# Fitting a helical minibinder to a probable Fe(2+)-trafficking protein

A single tryptophan sat in the binding site, between a proline-rich loop and a helical face bearing aliphatic side chains and two arginines. The site belonged to a probable Fe(2+)-trafficking protein from Betaproteobacteria, the target of a 71-residue minibinder. All structures and binding outcomes here were computed, and none was measured.

Target sequence: MGKMINCIKLGVESEGLDFPPVPGELGQKILDNVSKEAWQAWLKQQTMIINENRLNLSEEAARKYLRQQMEYYFFAGK

Starting binder: MSLSDDIDAILQILAQNEYFEDYAEYVESIRRNGASDDDEEILLELLAQLATQSREARELYRRFERRRRRR

This is the structural model for those sequences.
């Protein structure tokens, strides 16, 4: 069960993740600042991005683009 | 467990999670063609995301990471 955190995306205190979804410092930043609810919303958004842009996940460029979109989704203007 | 066994386990976990369906085709391609070092790193990153959804994936992440460190 995740600890309560101030979710940067939702703007309210909410339950966070209990495992970092990305290795390293970015994963810790998400663990500290992104709620479970916001993470689930991102997963849905990620699926839409992949399908709308017909991304091929075997391609490094596609994976890099998704990482950039994730960072923008949670941290743009922050 | 072997890398092949880990890839099969990843595919099983992906089938249980609606948000990761798009990764299944990529992982199946790795199973058919073999995994490069880059593919293994990508699989570890995928496992980290799956570990937010599955205790089974969390255990597999730790086992996969441990194997890579020994190389």
């Amino acid at each position: 069960m995740g600890k309560m955190i101030n979710c940067i995306k939702l703007g309210v205190e909410s339950e966070g993740l209990d495992f970092p979804p990305v290795p390293g410092e970015l994963g810790q930043k998400i663990l500290d600042n992104v709620s479970k609810e916001a993470w689930q919303a991102w997963l849905k958004q990620q699926t839409m991005i992949i399908n709308e842009n017909r991304l091929n996940l075997s391609e490094e460029a596609a994976r890099k683009y998704l990482r950039q979109q994730m960072e923008y989704y949670f941290f743009a203007g922050k | 467990m072997s890398l092949s066994d880990d890839i099969d386990a990843i595919l099983q976990i992906l089938a249980q999670n609606e948000y990761f369906e798009d990764y299944a085709e990529y992982v199946e391609s790795i199973r058919r063609n073999g995994a490069s070092d880059d593919d293994e790193e990508i699989l570890l990153e995928l496992l980290a995301q799956l570990a937010t959804q599955s205790r089974e994936a969390r255990e597999l992440y730790r086992r996969f990471e441990r194997r890579r460190r020994r190389r």

Each round edited the template, meaning the best design so far. Residues belong to the binder unless marked as the target's.

## Helices 3 and 4 along the target's proline-rich loop

Round 1 combined Tyr26→Lys, Ala48→Met and Ala51→Glu, and predicted binding was far weaker than the template's. Tyr26 had rested on target Leu57 and Ser58, and the two helix 3 alanines on target Pro21 and Phe19. The variant could not be placed reliably. Crowding at the loop and the loss of an aromatic ring were both plausible causes.

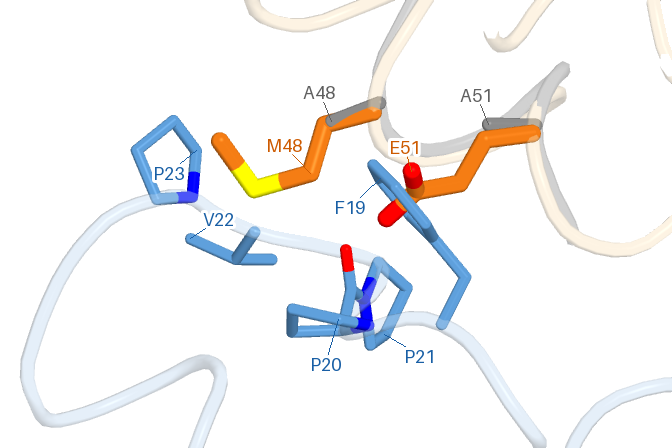
Ala48→Met and Ala51→Glu overlaid on the template's pose, with old side chains in gray, new ones in orange and target Phe19 through Pro23 in blue. In every panel, a dashed line is a polar contact in that particular model; the text follows the consensus of the predictions, so the two can differ.

In round 2, with Thr52→Arg and Arg62→Thr, modelled engagement faded sharply, leaving no dependable pose. Thr52 had nestled against target Leu17 and Pro21 and hydrogen-bonded to target Trp39, whereas Arg62 only grazed target Phe19. A long, charged arginine probably suited the threonine's niche poorly.

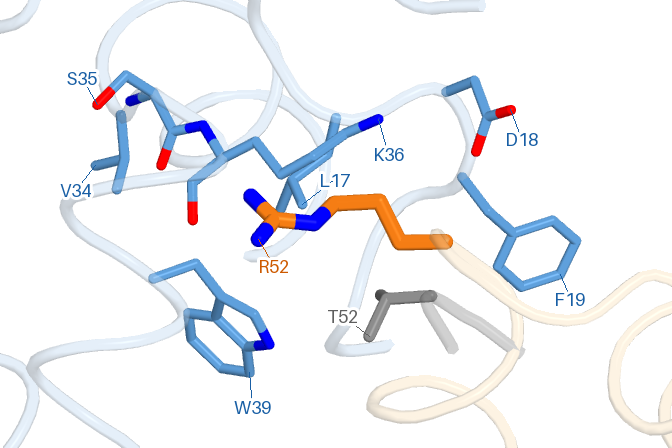
Thr52→Arg overlaid on the template's pose, near target Leu17, Phe19 and Trp39.

Carrying Tyr26→Phe and Arg58→Lys, the computed complex of round 3 appeared more stable than the template. Phe26 kept helix 2 against target Leu57 and Ser58 without the hydroxyl. In helix 4, Lys58 retained the salt bridge to target Asp18 and the contact with target Phe19. Gln53 newly reached target Leu43, but the contacts offered little explanation for the gain. Both edits entered the template.

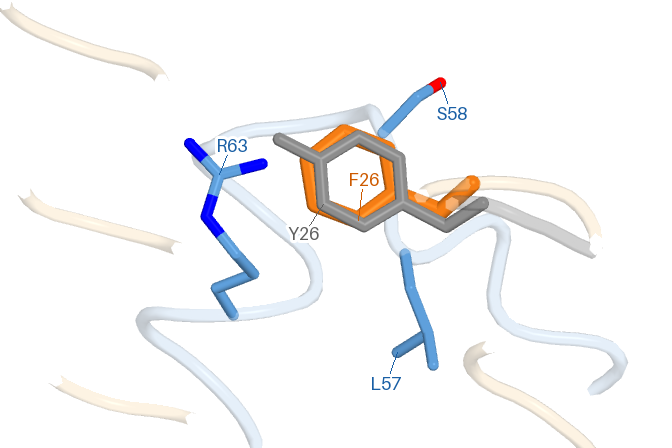
Tyr26→Phe beside target Leu57, Ser58 and Arg63.

## The binder's loop and helix 3

With Tyr19→Leu, Glu45→His and Lys58→Arg, the binder of round 4 was impaired in predicted binding. In the loop, Leu19 preserved the packing against target Leu43 and Lys44 and the backbone hydrogen bond to target Thr47, while Arg58 matched lysine's contacts. His45 stayed on target Pro23 but gave up the salt bridge to target Arg67, an uncompensated loss that may have explained the decline.

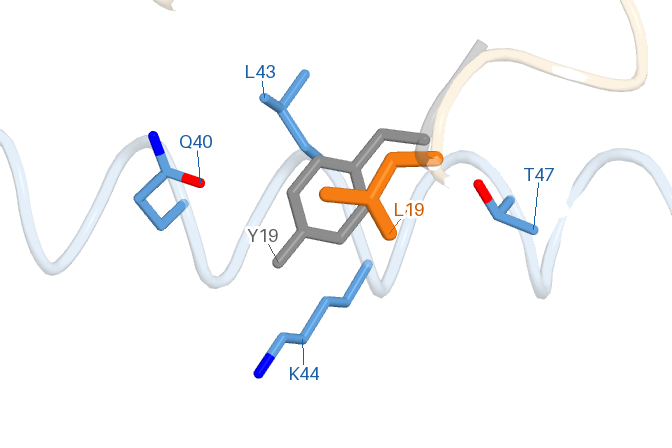
Tyr19→Leu beside target Leu43, Lys44 and Thr47.

Round 5 brought Tyr19→Leu, Phe26→Tyr and Gln49→Gly, and affinity was expected to stay about level. Leu19 kept its packing but lost the bond to target Thr47, and Tyr26 touched the same residues as phenylalanine. Gly49 replaced glancing contacts with a backbone hydrogen bond to target Pro21, while Ala48 reached target Val22 and Pro23. Gains and losses may have cancelled, and the template was retained.

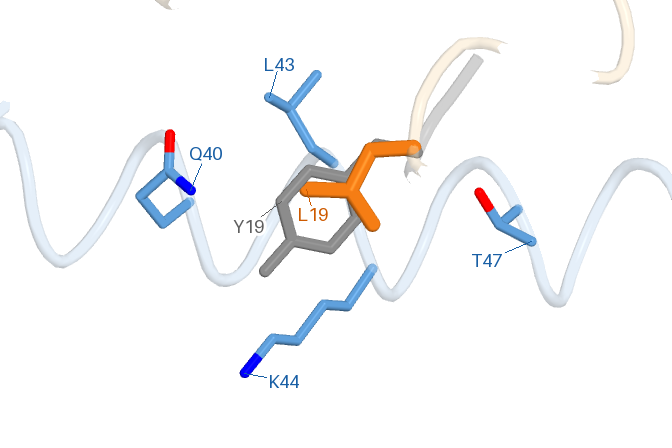
Tyr19→Leu among target Gln40, Leu43, Lys44 and Thr47.

Introducing Tyr19→Trp and Thr52→Glu in round 6 gave much looser predicted binding and an uncertain placement. Tryptophan may have been too bulky beside target Leu43 and Lys44. Glutamate, like arginine earlier, put extra length and charge where threonine had fitted among target Leu17, Pro21 and Trp39.

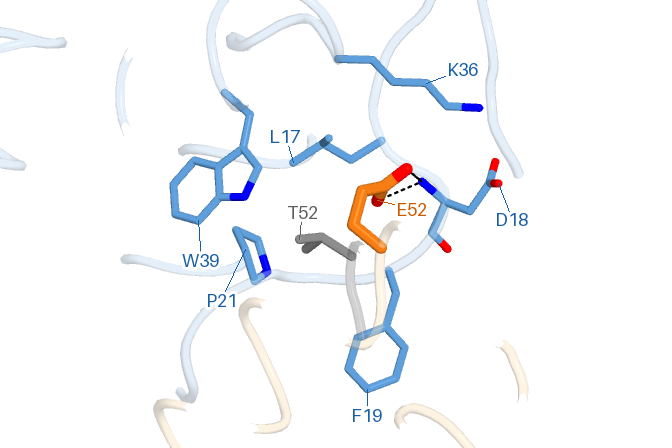
Thr52→Glu near target Leu17, Pro21 and Trp39.

## Helices 2 and 3 near the target's arginines

Round 7 paired Asp22→Glu with Glu45→Ile, and the modelled interaction was far weaker than the template's. Asp22 had lain against target Ile50, and Glu45 had touched target Pro23 and paired with target Arg67. Isoleucine could not supply that charge, although without a trustworthy pose the longer side chain at 22 was also suspect.

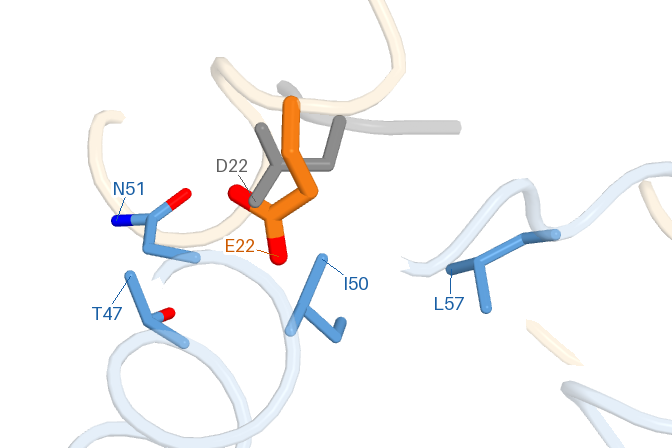
Asp22→Glu near target Thr47, Ile50 and Asn51.

In round 8, with Tyr23→Trp, Ile42→Asp, Glu45→His and Gln53→Leu, predicted engagement intensified. Trp23 extended tyrosine's contact with target Leu57 to target Arg63 and Leu66. Asp42 formed salt bridges with target Arg63 and Arg67, perhaps covering for the acid removed at 45, where histidine lay against target Pro23 and Arg67.

The broader ring and new charge pairs apparently outweighed several costs. Asp42 and Asp38 sat near the like-charged target Glu60, Leu53 could not hydrogen-bond to target Gln40, and the bonds to target Thr47 and Trp39 lapsed. All four edits were carried forward.

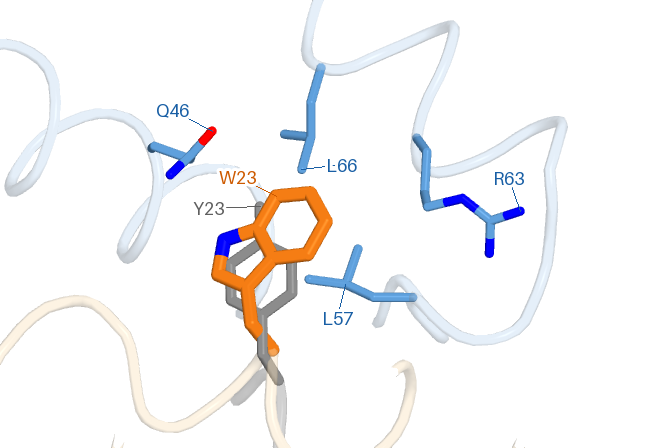
Tyr23→Trp beside target Leu57, Arg63 and Leu66.

Carrying Leu3→Val, His45→Ser, Ala48→Gly and Lys58→Arg, the modelled complex of round 9 appeared less stable than the template. Position 3 made no lasting contact, and position 58 kept its partners. Ser45 traded packing for a hydrogen bond to target Arg67, which lost its salt bridge with Asp42. Gly48 merely brushed the loop where alanine had met target Pro21 and Val22, so helix 3 probably fitted less closely.

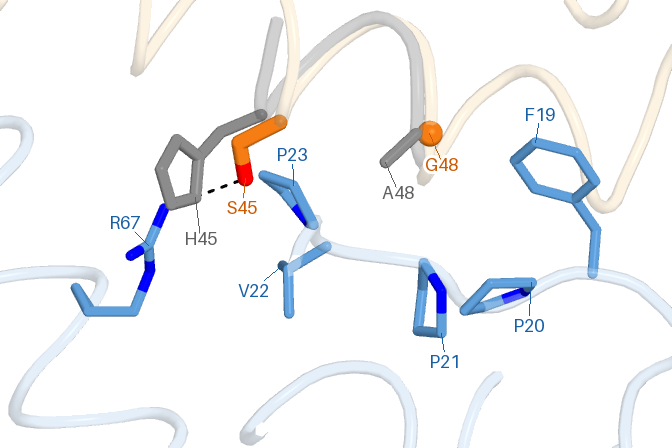
His45→Ser and Ala48→Gly near target Pro21, Val22, Pro23 and Arg67.

With Tyr19→His, Phe26→Gln, Asp42→Ser and Ala48→Ile, the binder of round 10 was severely impaired in computed binding, and its position was unresolved. The edits removed an aromatic ring from target Leu57, Ser58 and Arg63, withdrew an acid from both target arginines, added bulk at target Pro21 and put a more polar ring by target Leu43. Any of these could have contributed.

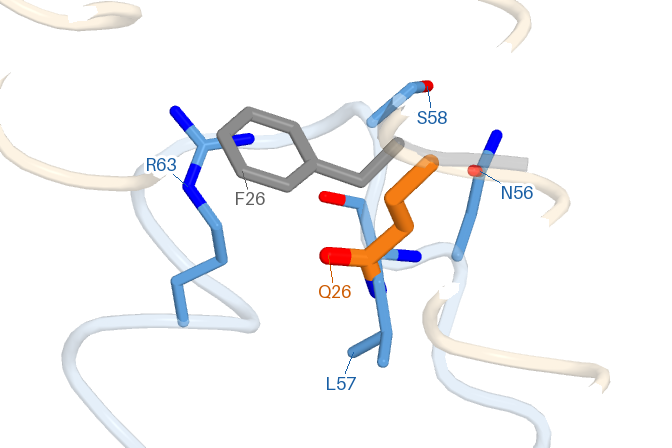
Phe26→Gln overlaid on the template's pose, near target Leu57, Ser58 and Arg63.

## The binder's loop and helix 2 around target Ile50

Round 11 brought Tyr19→Leu, Asp22→Ala and Glu65→Gln, and predicted affinity stayed roughly put. Leu19 packed as tyrosine had and regained the backbone bond to target Thr47. Ala22 still touched target Ile50, suggesting that this contact needed no charge, and position 65 remained clear of the target. None of the edits was kept.

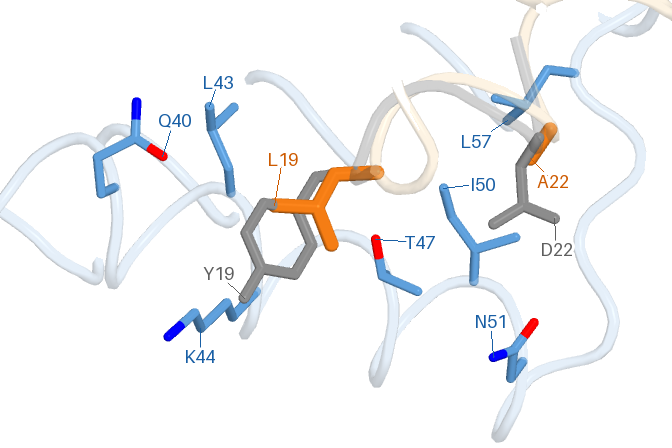
Tyr19→Leu and Asp22→Ala along target Leu43, Lys44, Thr47 and Ile50.

Introducing Tyr19→Leu, Phe26→Trp and His45→Asp in round 12 gave tighter modelled binding. Leu19 again bonded through its backbone to target Thr47, and Trp26 laid a larger ring over target Leu57, Ser58 and Arg63. Asp45 stayed on target Pro23 and took over the salt bridge to target Arg67 from Asp42. Elsewhere, Trp23 reached target Ile50, Gln49 bonded to target Gln46, and Thr52 left target Phe19 while recovering its bond to target Trp39. No single edit could be credited, and all three joined the template.

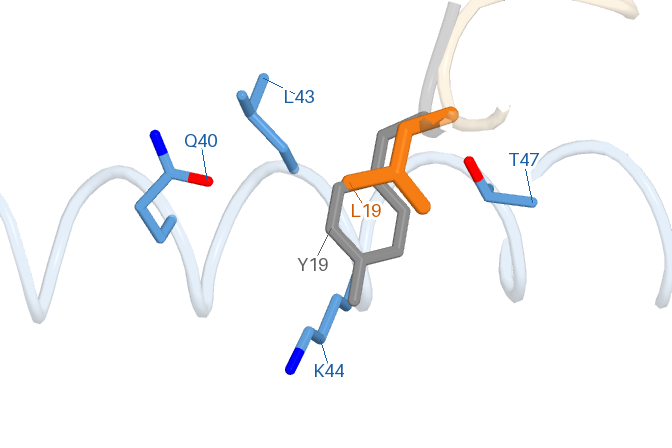
Tyr19→Leu next to target Leu43, Lys44 and Thr47.

Round 13 combined Asp22→Phe, Asp38→Asn, Leu44→Met and Gln49→Arg, and predicted binding was far weaker, with no credible pose. Asn38 removed a like charge near target Glu60, and Met44 replaced a leucine touching target Pro23. Likelier problems were the bulky ring facing target Ile50 and the arginine where glutamine had met target Trp39 and Gln46.

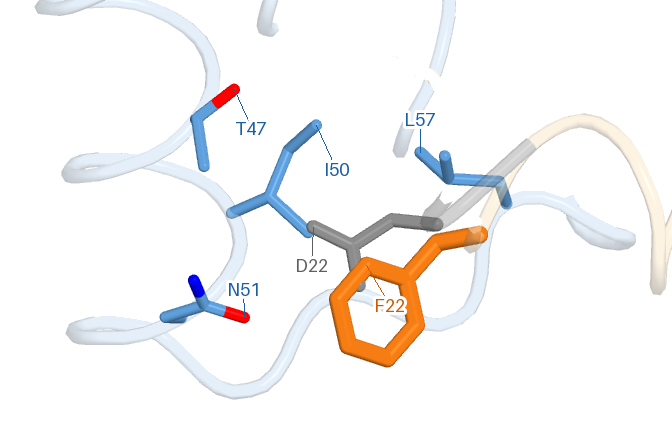
Asp22→Phe overlaid on the template's pose, near target Ile50, Asn51 and Leu57.

In round 14, with Trp23→Tyr, Trp26→Tyr, Asp42→Ile and Leu53→Gln, computed engagement faded steeply. Tyr23 held only target Leu57, and Tyr26 only target Ser58. Ile42 still touched target Arg63, but that arginine lost its salt bridges with both position 42 and Asp39. Gln53's restored hydrogen bond to target Gln40 seemed a poor exchange for so much packing and charge pairing.

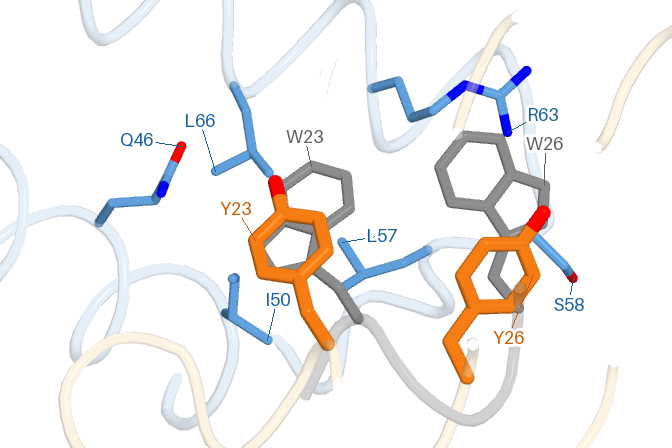
Trp23→Tyr and Trp26→Tyr near target Ile50, Leu57, Ser58, Arg63 and Leu66.

## Helix 4 and the neighbouring contact patches

Carrying Leu19→Val, Gln49→Lys, Lys58→Glu and Tyr61→Glu, the predicted complex of round 15 appeared far less stable than the template and had no reliable arrangement. Lys58 had paired with target Asp18, and Tyr61 had covered target Phe19 and Pro23, so two acids there probably brought repulsion and lost packing. The shorter valine by target Leu43 and the new charge by target Trp39 may have added to the damage.

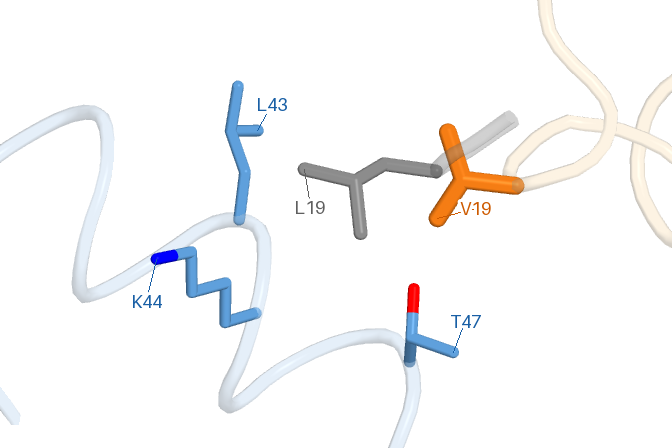
Leu19→Val overlaid on the template's pose, near target Leu43, Lys44 and Thr47.

With Asp45→His, Ala51→Gly and Lys58→Arg, the binder of round 16 was essentially unchanged in predicted binding. His45 lay against target Pro23 and Arg67, while Asp42 resumed the salt bridge to that arginine, apparently compensating. Gly51 only skimmed target Phe19, Thr52 lost its bond to target Trp39, and Arg58 kept lysine's partners. The template stood.

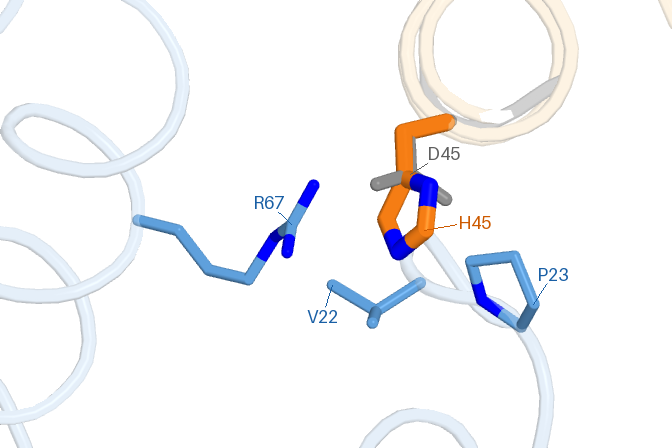
Asp45→His beside target Val22, Pro23 and Arg67.

Round 17 brought Trp26→Phe, Asp38→Val and Lys58→Arg, and affinity was expected to decrease. Val38 touched target Glu60 without the like charge, and the other edited positions kept their partners. Indirect losses may have mattered more: Trp23 left target Ile50, Gln49 lost its bond to target Gln46, and Thr52 left target Leu17. In return, Ala48 reached target Pro23 and Gln49 made a backbone bond to target Pro21.

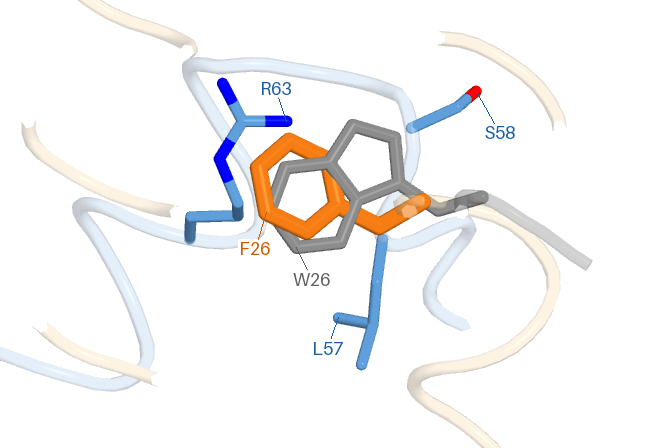
Trp26→Phe beside target Leu57, Ser58 and Arg63.

Introducing Asp22→Glu, Leu53→Lys and Tyr61→Val in round 18 gave much looser computed binding. This came despite new hydrogen bonds from Glu22 to target Asn51, Lys53 to target Gln40 and the Gln49 backbone to target Pro21. Val61 kept target Phe19 but no longer reached target Pro23. Losing the ring may have hurt, though the contacts did not explain so large a drop.

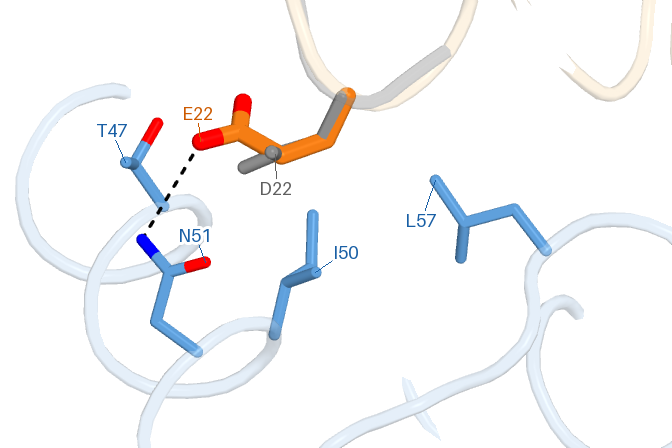
Asp22→Glu beside target Thr47, Ile50 and Asn51.

Round 19 paired Trp26→Phe with Lys58→Arg, and predicted binding was weaker than the template's. Both positions kept their partners, yet the indirect gains and losses of round 17 recurred without the edit at 38. Because Arg58 had been tolerated in round 16, the smaller ring at 26 was the likelier cause, although neither edit was tested alone.

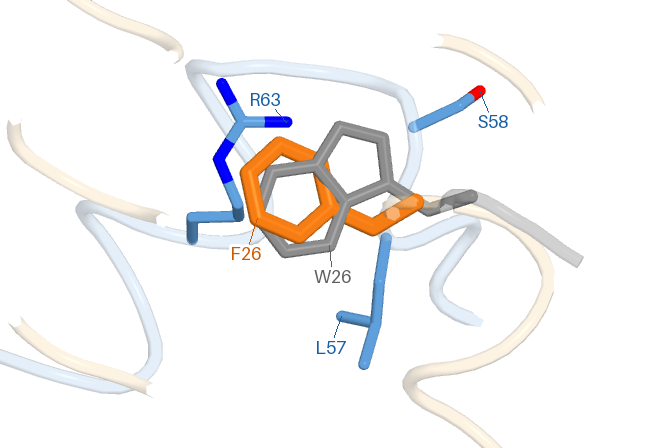
Trp26→Phe facing target Leu57, Ser58 and Arg63.

## The whole interface

The best design came from round 12, and its predicted binding was far better than the starting binder's, with a confidently modelled interface. It carried Tyr19→Leu, Tyr23→Trp, Tyr26→Trp, Ile42→Asp, Glu45→Asp, Gln53→Leu and Arg58→Lys.

Final binder: MSLSDDIDAILQILAQNELFEDWAEWVESIRRNGASDDDEEDLLDLLAQLATLSREAKELYRRFERRRRRR

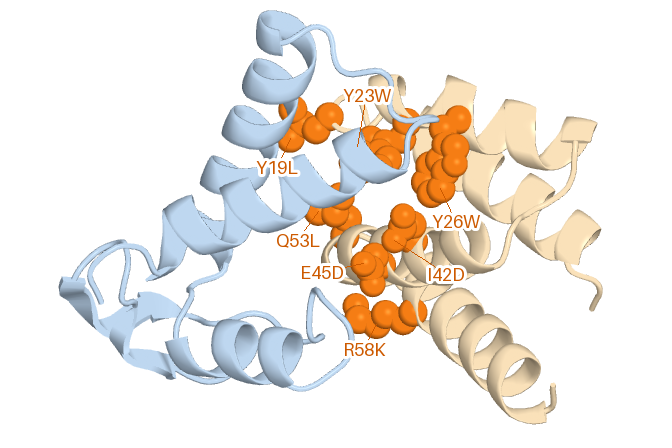
The final complex, with the target in pale blue, the binder in pale orange and side chains that differ from the start as orange spheres.

The predictions favored large aromatic side chains on helix 2, with tryptophans at 23 and 26 together covering target Ile50, Leu57, Ser58, Arg63 and Leu66. On helix 3 they favored acids facing the target's arginines: Asp39 and Asp42 for target Arg63, and an acid at either 42 or 45 for target Arg67. Along the proline-rich loop they favored compact residues, namely alanine at 48, alanine or glycine at 51, and threonine at 52 beside target Trp39. Leucine or tyrosine at 19 suited target Leu43, a positive charge at 58 suited target Asp18, and tyrosine at 61 suited target Phe19 and Pro23.

Since edits always came in groups, the cautions remained inferences. The predictions disfavored designs with long, charged side chains at 52, bulk at 48, residues larger than aspartate at 22, positive charge at 49, or no aromatic ring at 26 or 61.